The target is glucosamine-6-phosphate deaminase.

Target sequence: MAEKKFFNDIEITVADDYPEMCRIASEIILKSIEGSKETNLLVPTGTTPKGIYKILSGKDVFENVRFFNFDEYCTEGGLLPEDDPRSYKYYMKKHIFDNIDCLESYFPSEKNISEEGAYDRLIAEKGGIDICLVACGEDGHIFGFNFPGSSFDSVTRKVKMDEDTLRVNKKLTGMDVPEYAVTTGISTGMKSRKIVFIVSGKRKAEILKKIVYSDISEEIPASVLRKHKNCVWIVDKGAASEL

Starting binder sequence: MRKLTEDEKYKAAVILDSIDDVLAGFNVAPIIARLKENGFDMDGVEDVDDVMELANNLSDEQRDAFYEVLLKLVEED

All structures and binding outcomes described here are computational predictions, and none has been measured experimentally.

Round 1 makes L73I in the binder's fourth helix, where the leucine rests against the target's L172. The modelled interface is essentially unchanged, so the starting design remains the parent sequence. Isoleucine reaches the same residue, suggesting that this hydrophobic contact is not fussy about where the side chain branches.

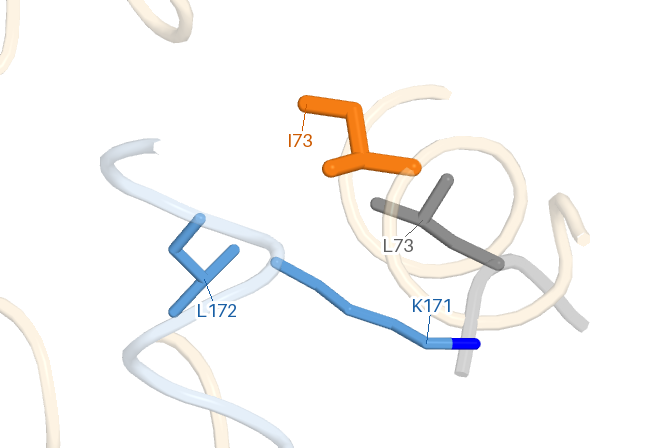
L73I beside the target's K171 and L172, with the old side chain in gray, the new one in orange and target residues in blue. These views use one predicted model apiece and draw its polar contacts as dashes; the text counts only contacts that most of the models share.

Round 2 tries P30A in the second helix, replacing a proline that lies against the target's T173. Predicted binding stays about the same, and the substitution is not kept. Alanine finds no consistent partner, and the binder's L73 also loses touch with the target's L172, so neither contact seems to count for much here.

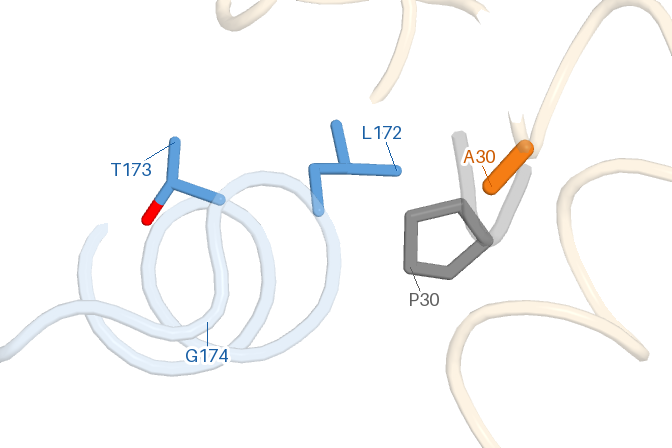
P30A with the target's L172, T173 and G174.

In round 3, L23R changes a residue in the loop after the first helix, where leucine meets the target's T45, Y88 and Y91. The design ranks level with the parent sequence, which stays. Arginine keeps both tyrosines and trades T45 for G46, while the binder's M52 loses contact with the target's R203. Arginine's long aliphatic stem can probably stand in for leucine against the aromatic rings.

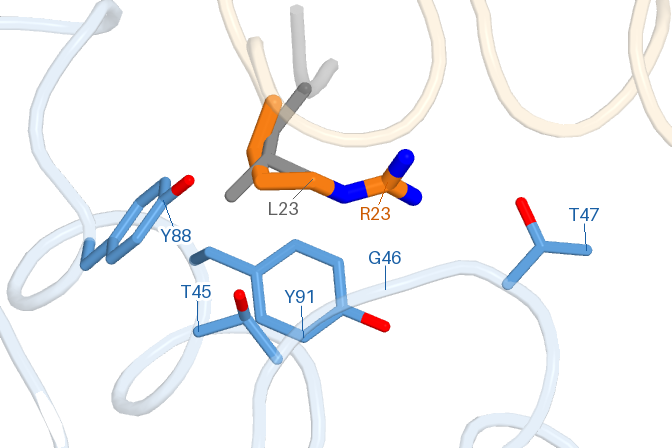
L23R among the target's T45, G46, T47, Y88 and Y91.

Round 4 brings E76L to the binder's tail, where the glutamate's backbone hydrogen-bonds to the target's K171. The calculation shows no real preference, and E76 is retained. Leucine makes the same bond, as one might expect of a main-chain interaction. The binder's V22 and F26 lose their respective contacts with the target's N169 and M175, at no evident net cost.

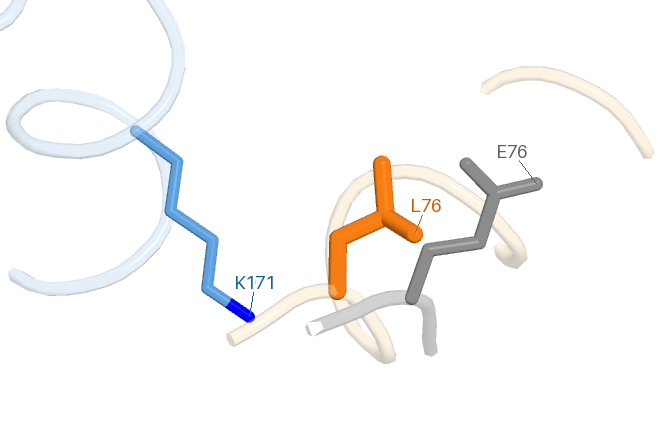
E76L next to the target's K171.

Round 5 combines D17M/L73M. The binder's D17, in the first helix, lies against the target's G137 and E138, hydrogen-bonds to the E138 backbone and forms a salt bridge with R203, but also sits near the like charges of E138 and D139. L73 touches the target's L172. Predicted binding holds steady, and neither substitution is adopted. M17 spreads over the target's G137, E138, D139 and H141, and M73 still reaches L172. Losing the polar bonds may be offset by extra packing and relief of repulsion, though the pair cannot be separated.

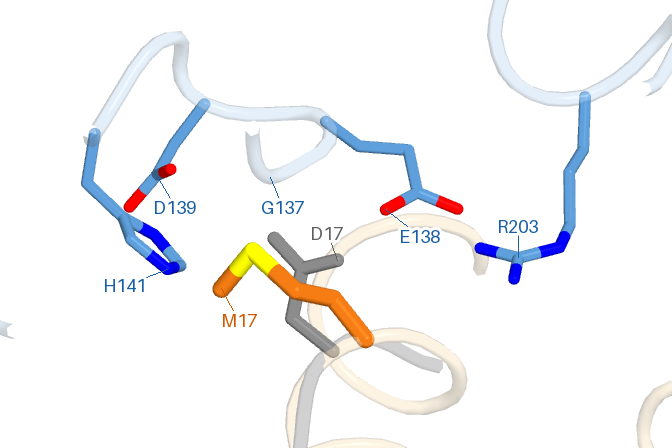
D17M with the target's G137, E138, D139, H141 and R203.

Round 6 pairs Y10L/D21N in the first helix. Y10 only grazes the target's D139, while D21 has a hydrogen bond involving backbone with the target's Y73. Again the ranking hardly moves, and the parent sequence stands. The binder's L10 and V14 now settle against D139, and N21 switches its bond to the target's Y88. Elsewhere the binder's V74 gains a bond to the target's R167 and M52 loses R203, so contacts seem to be redistributed without net benefit.

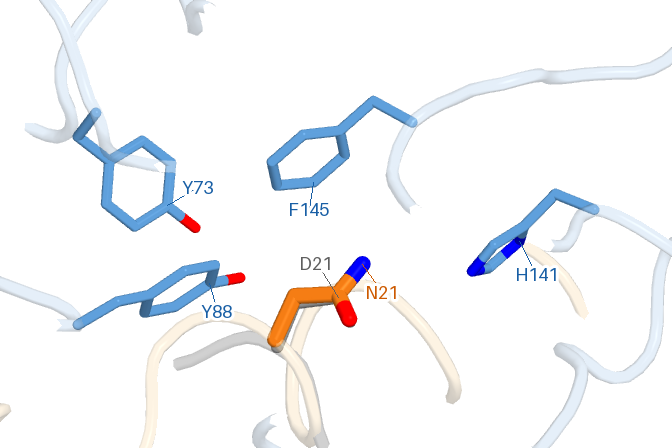
D21N with the target's Y73, Y88, H141 and F145.

Round 7 places M52E in the third helix, where methionine lies against the target's T47 and R203. Predicted binding is weaker, and the substitution is dropped. No reliable bound arrangement emerges, so there are no new contacts to inspect. A glutamate near an arginine looks attractive, but it may cost too much to bury a carboxylate where a nonpolar chain used to fit.

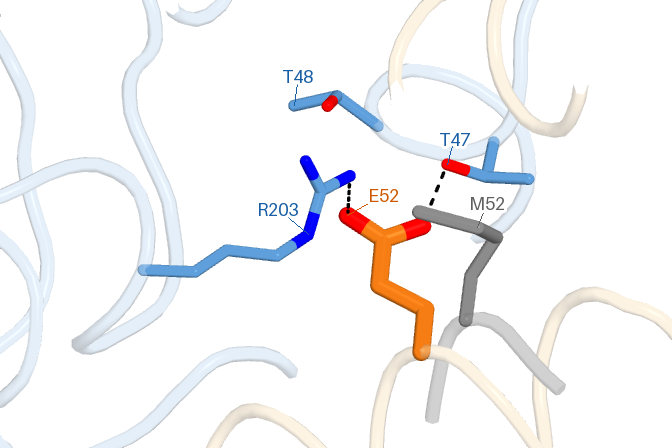
M52E with the target's T47, T48 and R203.

Round 8 tests F26Y/N56F. The binder's loop residue F26 contacts the target's R86, M175 and V177, while N56, in the third helix, touches G201 and R203 and hydrogen-bonds to the latter. The pair is disfavored by the calculation and discarded. The binder can no longer be placed with confidence. A hydroxyl may not suit the largely nonpolar surroundings of position 26, and phenylalanine at 56 adds bulk while removing side-chain hydrogen bonding; either could be responsible.

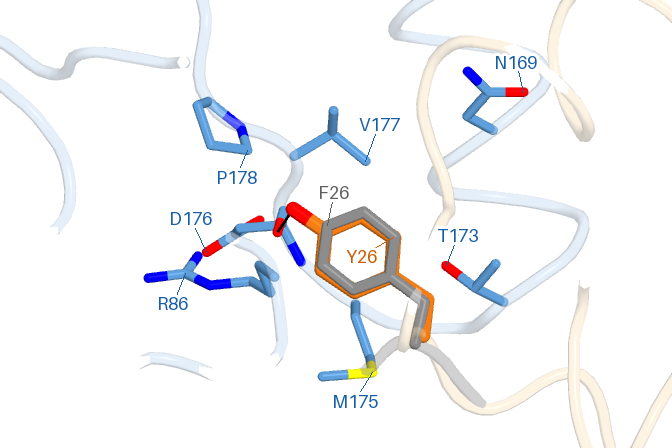
F26Y with the target's R86, N169, T173, M175, D176, V177 and P178.

In round 9 the substitutions are I19S/D77S. I19, in the first helix, leans on the target's L172, and the terminal D77 just brushes the target's K171. This design ranks lower and is set aside. Its position on the target is uncertain. Losing a hydrophobic partner for L172 is the more obvious explanation, but a contribution from the terminal charge cannot be excluded.

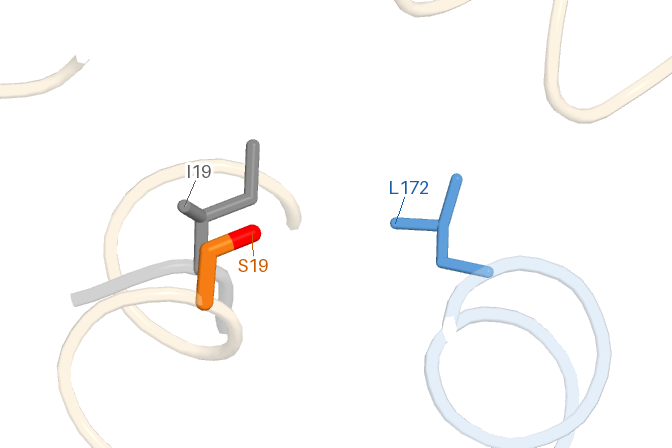
I19S beside the target's L172.

Round 10 introduces V22G/E75N. V22 begins the binder's first loop and touches the target's N169 and V177, whereas E75, in the fourth helix, has no consistent partner. The modelled interface improves, and this design becomes the parent sequence. G22 only skims the target's Y73, R86 and Y88, and N75 still makes no lasting contact. The gains lie elsewhere: the binder's Y10, V14 and V74 meet the target's P148, D139 and D164, respectively, although D21 loses its bond to Y73. Glycine's flexibility may let the binder reseat itself, but neither substitution is tested alone.

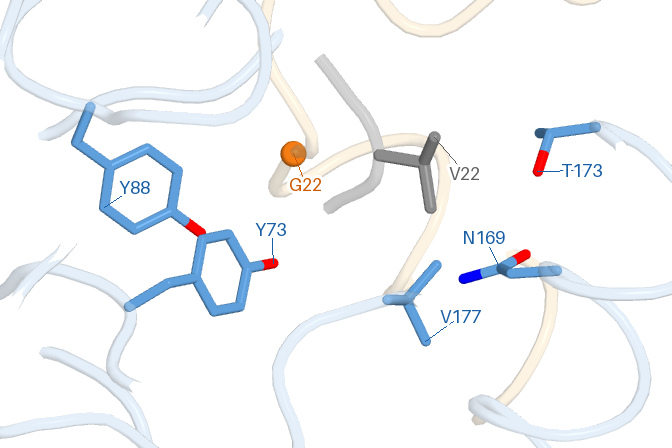
V22G with the target's Y73, Y88, N169, T173 and V177.

Round 11 applies L16Q/S18L to the first helix of the new parent sequence. L16 rests against the target's R203, and S18 hydrogen-bonds to the target's N169. Predicted binding is much weaker, and both substitutions are rejected. The calculation finds no convincing way to dock this variant. Making a hydrophobic contact polar while replacing a small hydrogen-bonding side chain with a bulky one plausibly disturbs how the helix sits.

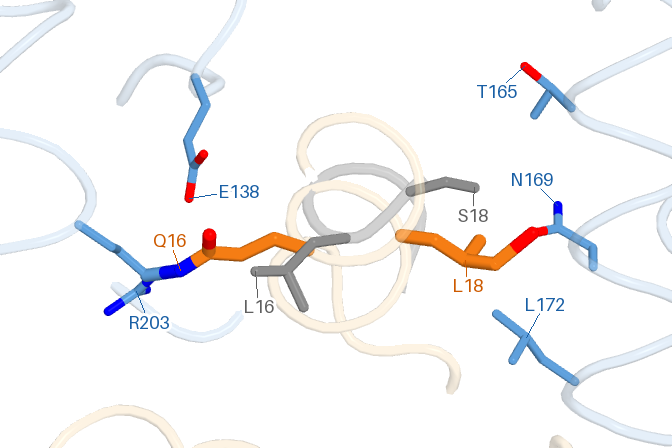
L16Q/S18L with the target's E138, T165, N169, L172 and R203.

Round 12 takes S18L alone, again replacing the serine bonded to the target's N169. It is computed to be unfavorable, though less so than the pair, and S18 stays. Leucine presses against the target's T165 and N169 without the hydrogen bond. The binder's I15 gains the target's L172, but Y10, V14 and P30 lose contacts, as if the larger side chain nudged the binder aside. The milder penalty suggests that L16Q added damage of its own in round 11.

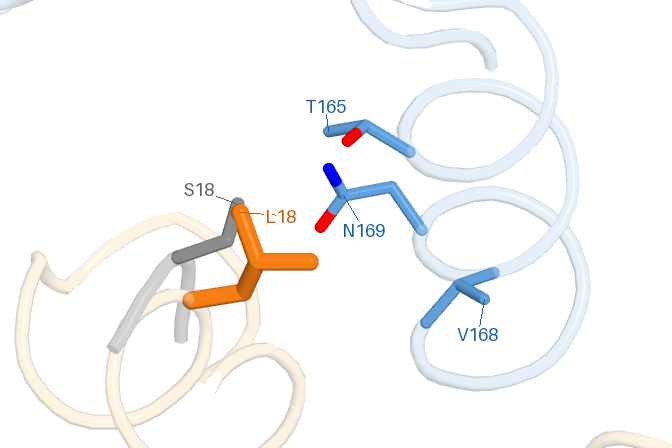
S18L with the target's T165, V168 and N169.

Round 13 makes N75V, at a binder position with no regular target contact. The ranking is much the same, and asparagine remains. Valine comes only fleetingly near the target's K171. This tolerance hints that V22G mattered more in round 10, although removing the charge of E75 could also have helped.

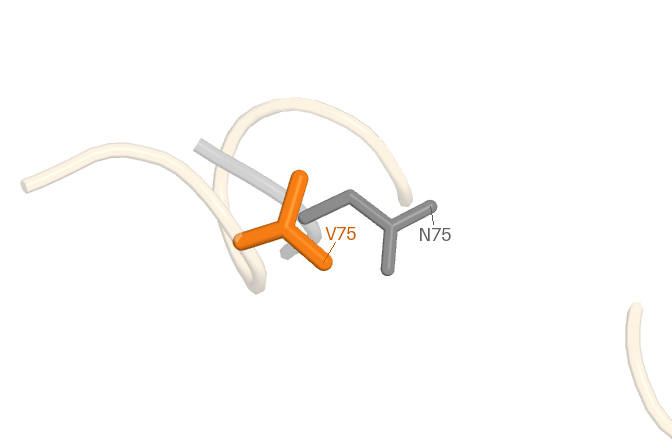
N75V, with no target residue close enough to be drawn.

Round 14 returns to the tail with E76R, where the glutamate's backbone bonds to the target's K171. The charge reversal leaves predicted binding about where it was and is not carried forward. Arginine preserves the bond, while the binder's Y10 and V14 leave the target's D139, V14 finds D164, and A24 and V74 meet L172. With glutamate, leucine and arginine all tolerated, the side chain at 76 appears to matter little.

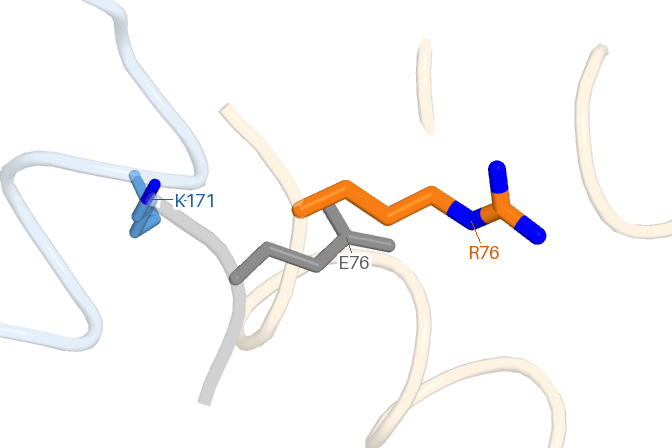
E76R next to the target's K171.

Round 15 makes A24V in the binder's first loop, where alanine touches the target's Y91. Predicted binding is much stronger, and the substitution is kept. Valine lies against the target's Y90 and K94, whose ring and aliphatic stem probably suit a larger nonpolar partner. The effect spreads along the loop: the binder's F26 gains the target's L172, and N27 forms a backbone-to-backbone hydrogen bond with it. The binder's S18 moves its bond from the target's N169 to T165, while Y10 and V14 lose P148 and D139. The benefit may therefore come from reseating the loop as well as from valine's own contacts.

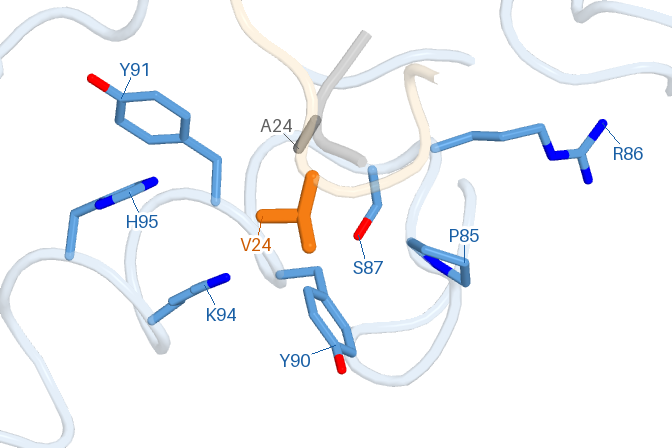
A24V with the target's P85, R86, S87, Y90, Y91, K94 and H95.

The best design overall is V22G/A24V/E75N, which ranks far higher than the start and has a confidently predicted interface.

Final binder sequence: MRKLTEDEKYKAAVILDSIDDGLVGFNVAPIIARLKENGFDMDGVEDVDDVMELANNLSDEQRDAFYEVLLKLVNED

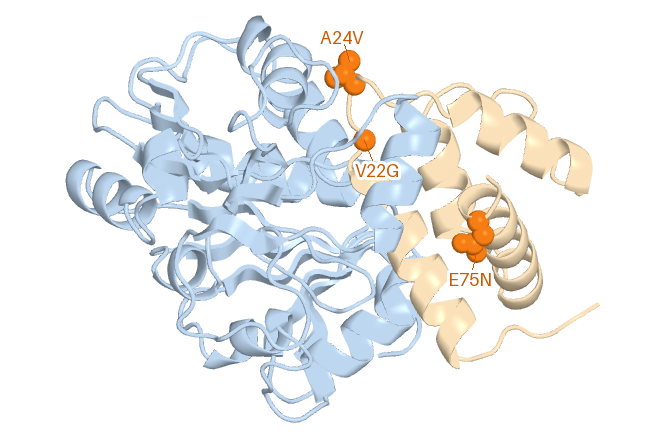
The final complex, with the target in pale blue, the binder in pale orange and side chains that differ from the start as orange spheres.

The predictions favor a binder whose first helix and following loop carry much of the interface. The clearest preferences are valine over alanine at 24, facing the target's Y90 and K94, and a small hydrogen-bonding residue at 18, near its T165 and N169. Glycine at 22 is favored at least in the company of N75. The binder's F26 and I31 offer nonpolar surfaces to the target's L172, while L16 and M52 do the same for R203. That arginine also takes salt bridges from the binder's D17 and D20 and a hydrogen bond from N56, although D17 appears replaceable and D20 was never varied.

The calculations argue against leucine at 18 and glutamate at 52 and, less certainly because they come from paired substitutions, against polar residues at 16 and 19, tyrosine at 26 and phenylalanine at 56. Binder positions 23, 30, 73, 75 and 76 accept the replacements tried, with little predicted gain or loss.